Mutational analysis of a minibinder against a gamma-glutamylcyclotransferase family protein

The target is a gamma-glutamylcyclotransferase family protein from a Planctomycetota bacterium.

Target sequence: MNPNDPLLLFVYGTLKRGERNHPLLMDEKYLGDTGTSPDYLLVDLGPYPGMVEKPLEGFSVQGELFEIPYKLIIELDKIEDAPFLFNLELITLADGSKAFSYLYKQSIEGGRILSEGVWQS

Starting minibinder sequence: MKLFEFKLEFNKRLRKKGEPKLTKEEKELYEKFMELFEEFMEYFEEGDEKFLKDPIYQAVEEFLEKR

In silico complex, binder last:
């Protein structure tokens, strides 16, 4: 395994261009805007959003796709407080392809479901 | 990629158990694993080989089998 080998990261929250944590991805290759398959919920949790799985009953979550080196995951895990607050997991994009994303792993009680699938600060 | 795949599986099972339910020994195992993960990411293709020979590999497998 080479720590510089690329992986695809789908971001939907604070890592998006223009959001507060995007500088962590400033040197990485932006591949474009895309959406997930309709198997997820996007929840506004206040200071940040969370995406959770909702197979067959969810929405398409809109976001941005980046190509990043595997080694960047060490730093991203720290920012996302993985694996307990968020965890890096494989998700399905609208075109059926796979990408990694940080899924929210705590209770969504009290959060607001963003049924249009878009979060911005 | 075995090291990265193992990280994903280990994280998934830690999460299923839940952070409040982890023993001190299990938290220490995770911390040691993550130190090794960071170190072995520096060894490029040899990282997987080094991981499979390290005693931490067996300890993590035993944890995962206990659930």
């Amino acid at each position: 395994m080479n720590p510089n080998d690329p992986l695809l990261l789908f971001v939907y929250g604070t890592l998006k261009r223009g959001e507060r944590n995007h500088p962590l991805l400033m040197d990485e290759k932006y591949l474009g805007d895309t959406g997930t398959s309709p198997d997820y919920l996007l929840v506004d949790l206040g200071p940040y959003p969370g995406m959770v799985e909702k197979p067959l009953e969810g929405f398409s979550v809109q976001g941005e796709l980046f190509e990043i080196p595997y080694k960047l995951i060490i730093e991203l895990d720290k920012i996302e407080d993985a694996p307990f607050l968020f965890n890096l997991e494989l998700i399905t994009l609208a075109d059926g392809s796979k990408a990694f994303s940080y899924l929210y792993k705590q209770s969504i009680e009290g959060g607001r479901i963003l049924s249009e699938g878009v979060w911005q600060s | 990629m075995k090291l990265f795949e193992f990280k994903l599986e280990f994280n998934k099972r830690l999460r299923k158990k839940g952070e409040p339910k982890l023993t001190k020994e299990e938290k220490e195992l995770y911390e040691k694993f993550m130190e090794l993960f960071e170190e072995f990411m520096e060894y490029f293709e040899e990282g997987d080989e080094k991981f499979l020979k390290d005693p931490i590999y067996q300890a993590v497998e035993e944890f995962l089998e206990k659930r």

All structures and effects on binding described here are computed by a model rather than measured.

1. The first variant, R15H/Y30F, leaves computed binding about level with the starting design. In that design, R15 of the binder's first helix forms a salt bridge with target E89 but also lies against the like-charged K105, while Y30 of the second helix touches target P83. The model cannot place the variant reliably, so its contacts are unknown. The starting sequence remains the working design.

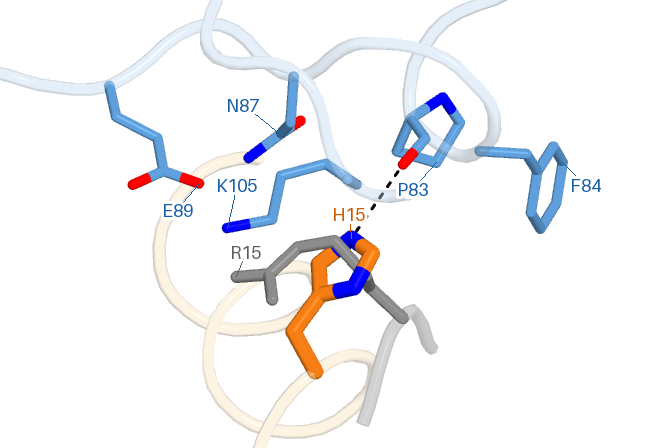
R15H near target P83, F84, N87, E89 and K105, with the old side chain in gray, the new one in orange and target residues in blue. In every panel, a dashed line is a polar contact in that particular model; the text follows the consensus of the predictions, so the two can differ.

2. With R15A, the design is a far better predicted binder. Alanine gives up the salt bridge to target E89 and rests against P83 and K105, while binder K12 comes into contact with E89. A long, positive side chain beside K105 probably costs more than its salt bridge returns. This variant becomes the working design.

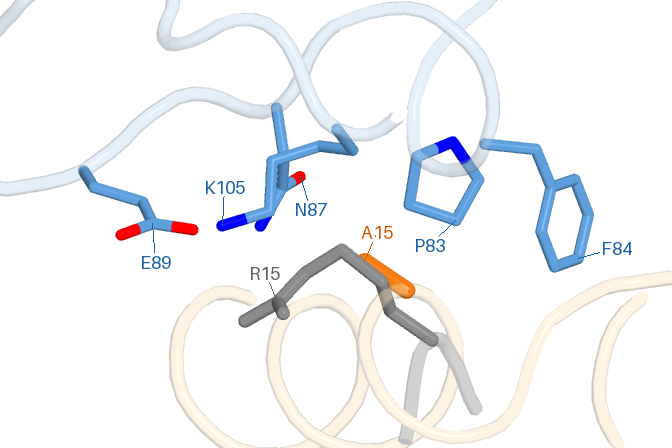
R15A beside target P83, E89 and K105.

3. M34P, in the second helix, has a large negative predicted effect. Methionine only grazes target D77, and proline makes no lasting contact. Binder F40 gains a contact with target P3, but E19 and L22 leave target F84, and Y30 loses a hydrogen bond to the backbone of target A82. Proline lacks the amide hydrogen that a helix needs, so a distorted helix may explain these distant losses. The mutation is discarded.

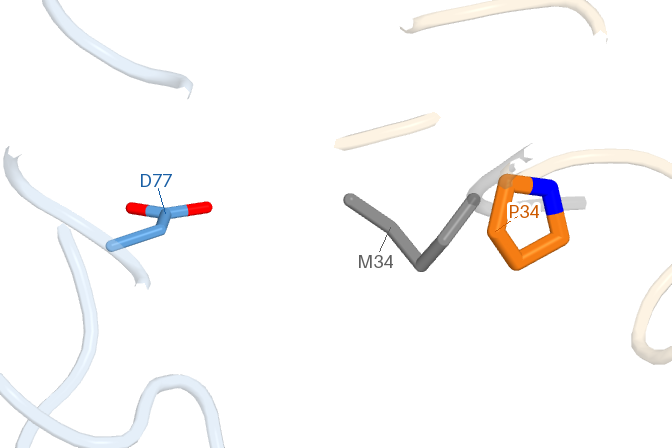
M34P and target D77.

4. The L14K/F44L variant is much less likely to bind, by the model. In the working design, L14 of the first helix covers target P83 and F84, and F44, in the loop after the second helix, lies against target M1, N2 and P3. No dependable arrangement emerges for the variant. Lysine would put a charge on a nonpolar patch, but the two mutations cannot be judged separately, and neither is kept.

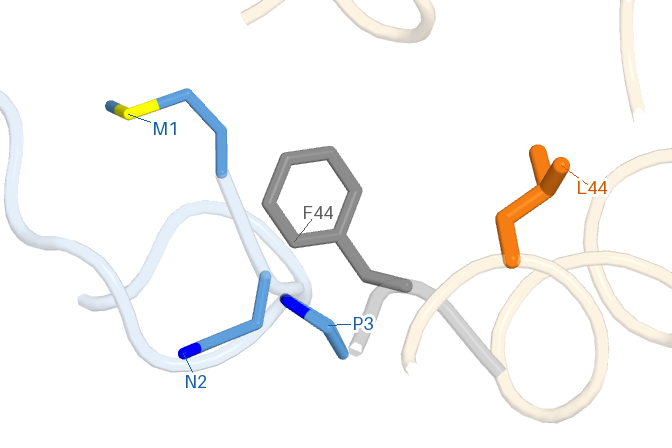
F44L beside target M1, N2 and P3.

5. Computed binding falls sharply with A15M, and the working design keeps its alanine. That residue sits against target P83 and K105, whereas the methionine variant cannot be positioned with any certainty. Nonpolar character alone is evidently not enough here. The long, flexible side chain may fit poorly, although there are no contacts to confirm this.

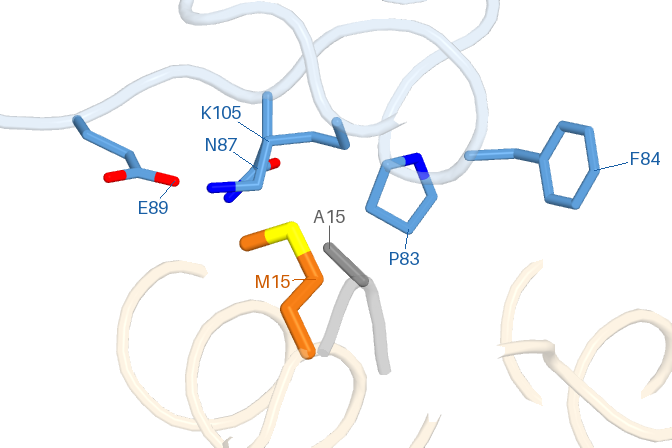
A15M near target P83, F84 and K105.

6. L8I/A15R is expected to be a much weaker binder and is set aside. It alters L8 of the first helix, which contacts target L88 and F100, and returns arginine to the site beside target K105. The modelled complex is too uncertain to inspect. Given variant 2, the arginine could account for the decline, leaving the effect of isoleucine unresolved.

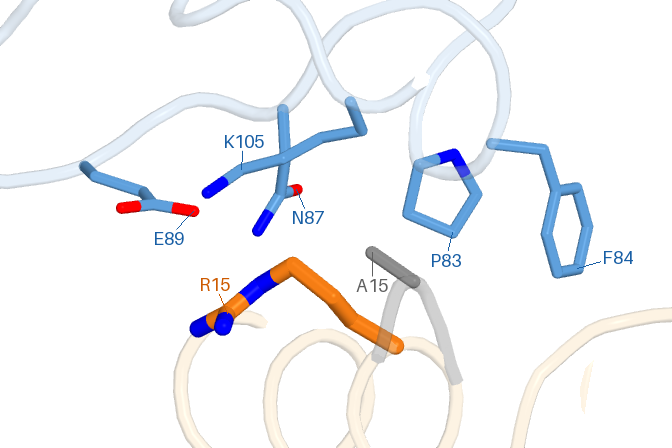
A15R near target E89 and K105.

7. For A15L/F44G, the predicted effect is strongly positive. Leucine keeps the contacts with target P83 and K105 and extends to F84 and N87. Glycine only brushes target M1, N2 and P3, where the phenylalanine lay, but new hydrogen bonds appear nearby: the backbone of binder E45 bonds to target N2, and binder D48 to the backbone of target M1. Meanwhile, binder M1, K12 and L14 lose their contacts with target M1, E89 and P83, respectively. Either mutation could be responsible for the gain, and both pass into the working design.

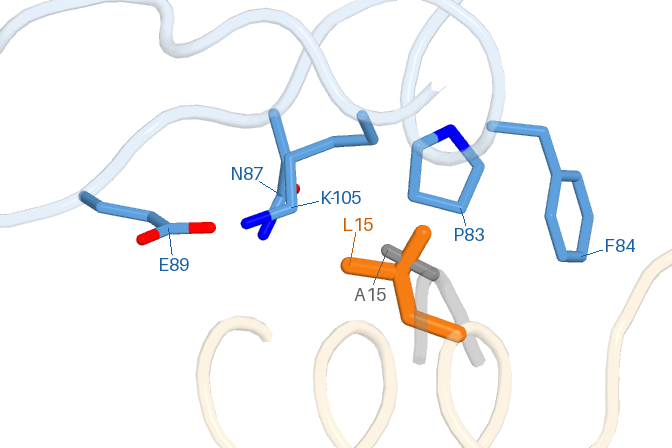
A15L among target P83, F84, N87 and K105.

8. L3I, near the start of the first helix, gives a poorer predicted binder and is not retained. A faint contact with target Y70 is exchanged for an equally faint one with target M1. In addition, binder F4 loses target L7, and the hydrogen bond from binder E45 to target N2 disappears. Isoleucine branches close to the backbone and may disturb how this end of the helix settles.

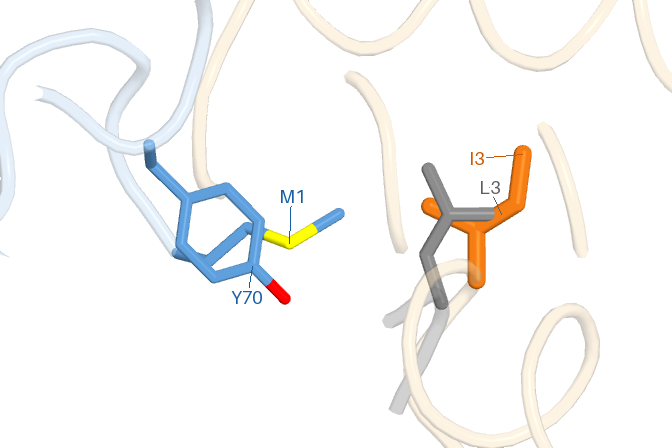
L3I with target M1 and Y70.

9. Computed binding is essentially unchanged by E38D. Both glutamate and the shorter aspartate touch target I74 from the second helix. The charge is preserved and the contact survives, which suggests that the extra length of glutamate contributes little. With nothing gained, the working design keeps E38.

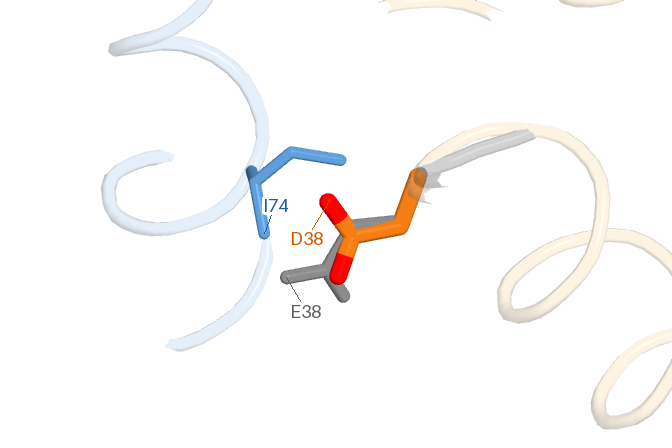
E38D next to target I74.

10. The predicted effect of L36R is neutral. Neither leucine nor arginine at this position in the second helix engages the target consistently, which probably explains why so different a side chain is tolerated. Binder M41 loses its contact with target P3 at no apparent cost. The working design stays as it is.

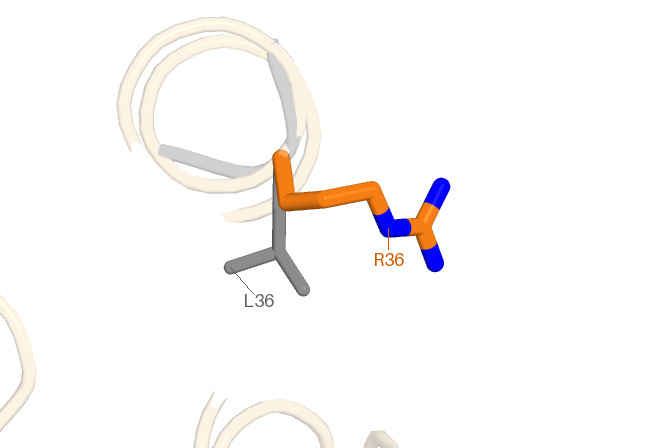
L36R, with no target residue near enough to be drawn.

11. F4I makes the design less likely to bind, by the model. From the first helix, phenylalanine reaches target M1, L7, Y70, I73, L88 and F100, of which isoleucine retains only Y70 and F100. New contacts from binder L8 to target L90 and from binder N11 to target N87 do not compensate. The broad aromatic ring seems to fill this hydrophobic site better than a smaller aliphatic group, and F4 is kept.

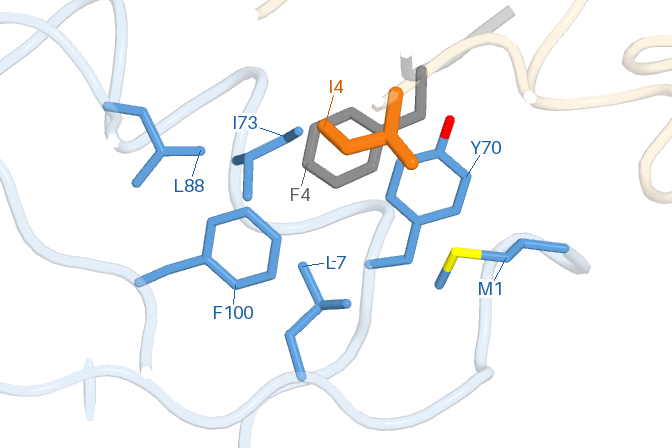
F4I amid target M1, L7, Y70, I73, L88 and F100.

12. F4L/M41N is a far poorer predicted binder and is dropped. Besides removing the F4 ring, it replaces M41 of the second helix, which spans target P3, Y70, K71 and I74, with a short polar residue. The model finds no trustworthy way to seat this variant. Both mutations plausibly reduce nonpolar burial around target Y70, but their shares of the loss are unknown.

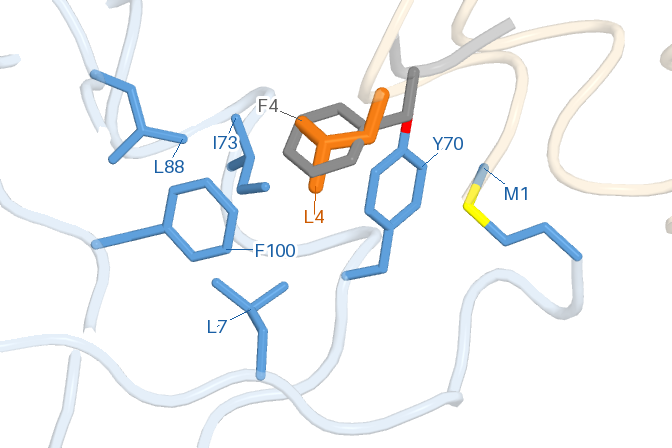
F4L with target L7, Y70, I73, L88 and F100.

13. With L15F/Y30R, computed binding goes down steeply. Phenylalanine still meets target P83 and K105 but lacks leucine's contacts with F84 and N87. Arginine at position 30 touches target P83, as tyrosine does. A rigid ring may fit poorly at 15, or a charge may be unwelcome beside the proline; the pair does not distinguish these explanations. Neither mutation is carried forward.

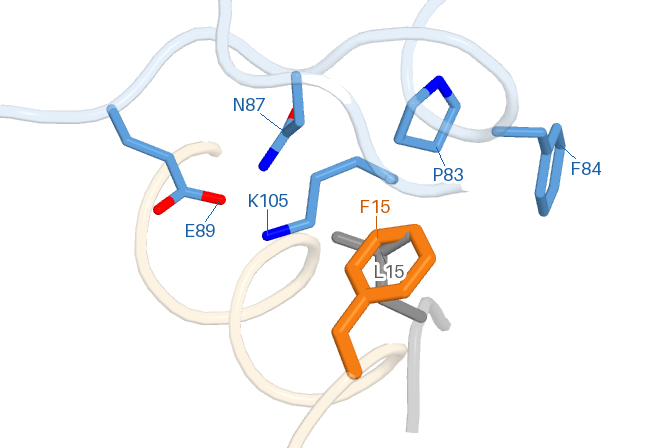
L15F beside target P83, F84, N87 and K105.

14. The F37Y variant is expected to bind much more weakly. Phenylalanine in the second helix lies across target Y70, I73 and I74, whereas tyrosine holds only I74. Binder F4 also loses target L7, and E45 no longer bonds to target N2. The added hydroxyl probably finds neither room nor a partner on this largely nonpolar face of the target helix, so that the binder shifts. F37 stays.

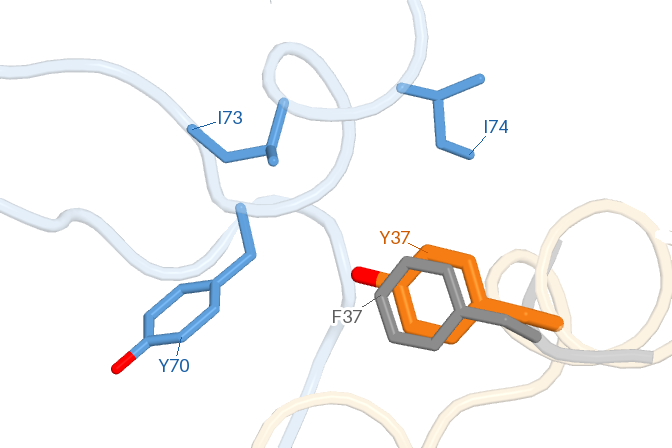
F37Y against target Y70, I73 and I74.

15. L15D has a strongly negative predicted effect and is rejected. Aspartate forms a salt bridge with target K105, but sits near the like-charged E89 and gives up P83, F84 and N87. Binder M1 and L14 regain target M1 and P83, while F4 loses target M1 and L7, and F37 loses target Y70. The result mirrors that of arginine: with E89 and K105 both nearby, a charge of either sign seems to meet repulsion along with attraction.

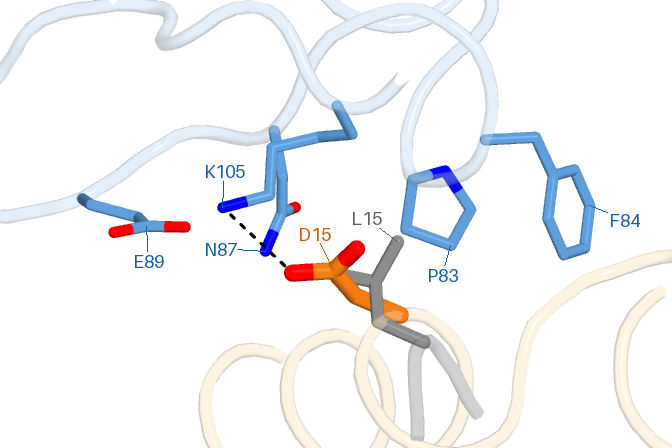
L15D with target P83, E89 and K105.

16. L15A is about as likely to bind as the working design, by the model. Alanine keeps target P83 and K105 and relinquishes F84 and N87, while binder K12 returns to target E89. This variant differs from variant 2 only by F44G, so the large gain in variant 7 can be attributed mainly to the glycine. Removing the ring may let the following stretch of binder approach the target's N-terminus and form hydrogen bonds there. The working design retains leucine.

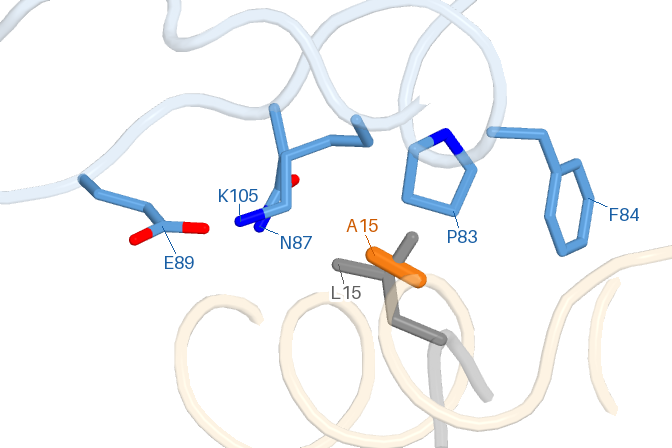
L15A near target P83, F84, N87 and K105.

17. A much weaker binder is expected from L8A/L15Y, and it is not adopted. Alanine shortens the side chain that reaches target F100, and tyrosine brings a large ring to the site bordered by target P83, F84, N87 and K105. The variant's placement is too doubtful to reveal contacts. The outcome resembles that of phenylalanine at 15, but both aromatic residues come with a second mutation, so the case against them is tentative.

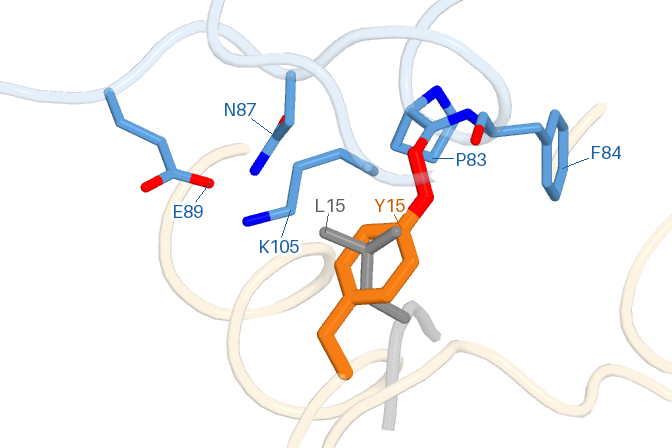
L15Y near target P83, F84, N87 and K105.

18. Computed binding drops substantially with Y30L/M41F. Leucine fails to maintain tyrosine's contact with target P83, while phenylalanine meets the same target residues as methionine: P3, Y70, K71 and I74. Elsewhere, binder F4 loses target L7, F37 loses target Y70, and the bond from E45 to target N2 is gone. Either the lost contact at 30 or the added bulk at 41 could be responsible. Both mutations are discarded.

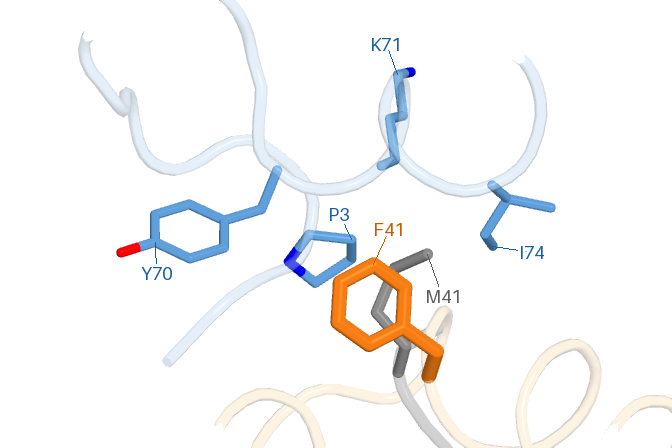
M41F among target P3, Y70, K71 and I74.

19. M41Y yields a much poorer predicted binder, so methionine remains. Tyrosine also contacts target P3, Y70, K71 and I74, and the hydrogen bond between binder E45 and target N2 again disappears. The contacts explain the size of the decline only in part. Taken with variant 18, the result suggests that flexible methionine adapts to this site, whereas a rigid ring pushes the adjoining segment out of position.

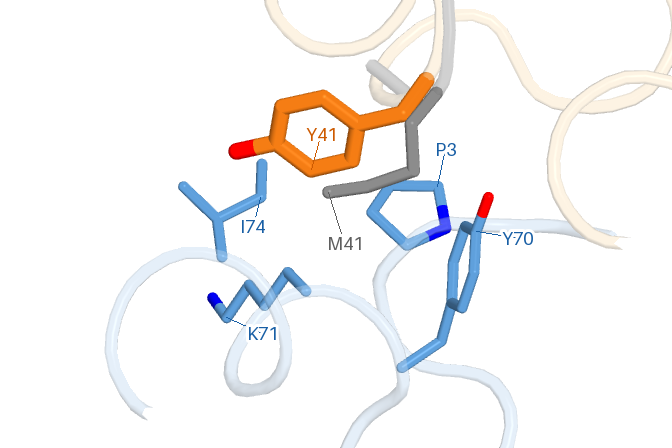
M41Y among target P3, Y70, K71 and I74.

The best design overall is variant 7, which differs from the start by R15L/F44G. It is expected to be a far stronger binder than the starting design, and the model is confident of its interface.

Final sequence: MKLFEFKLEFNKRLLKKGEPKLTKEEKELYEKFMELFEEFMEYGEEGDEKFLKDPIYQAVEEFLEKR

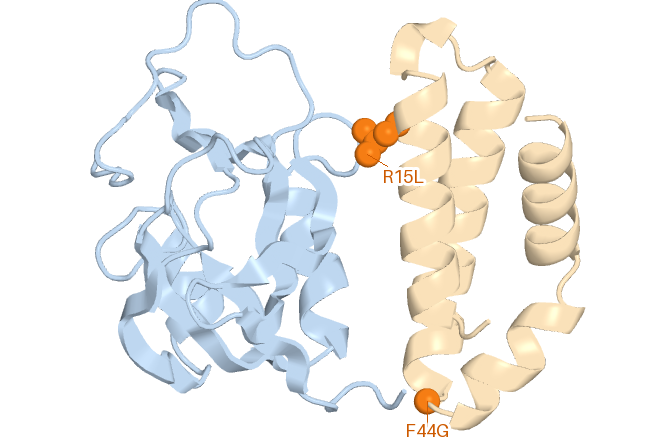
The final complex, with the target in pale blue, the binder in pale orange and the side chains that differ from the start as orange spheres.

For this target, the predictions favor a nonpolar core built on binder positions 4, 37 and 41. Phenylalanine suits position 4, among target L7, Y70, I73, L88 and F100, and also position 37, against Y70, I73 and I74. Flexible methionine suits position 41, between target P3 and the helix bearing Y70. At position 44, glycine is strongly preferred to phenylalanine, apparently because it lets binder E45 and D48 form hydrogen bonds with the target's N-terminus.

Beside target P83 and K105, the predictions favor alanine or leucine at position 15, about equally. Binder L14, E19, L22 and Y30 cover the target's P83–F84 loop, L8 meets target F100, K7 forms a salt bridge with target D77, and N11 a hydrogen bond with target N87, although none of these is tested alone. Position 36 tolerates arginine, and position 38 accepts either acidic residue.

The changes to avoid, by the model, are a charge of either sign or methionine at 15, a smaller aliphatic residue at 4, tyrosine at 37 or 41, isoleucine at 3 and proline within the second helix. Aromatic residues at 15 and phenylalanine at 41 also appear unfavorable, though that evidence comes only from paired mutations.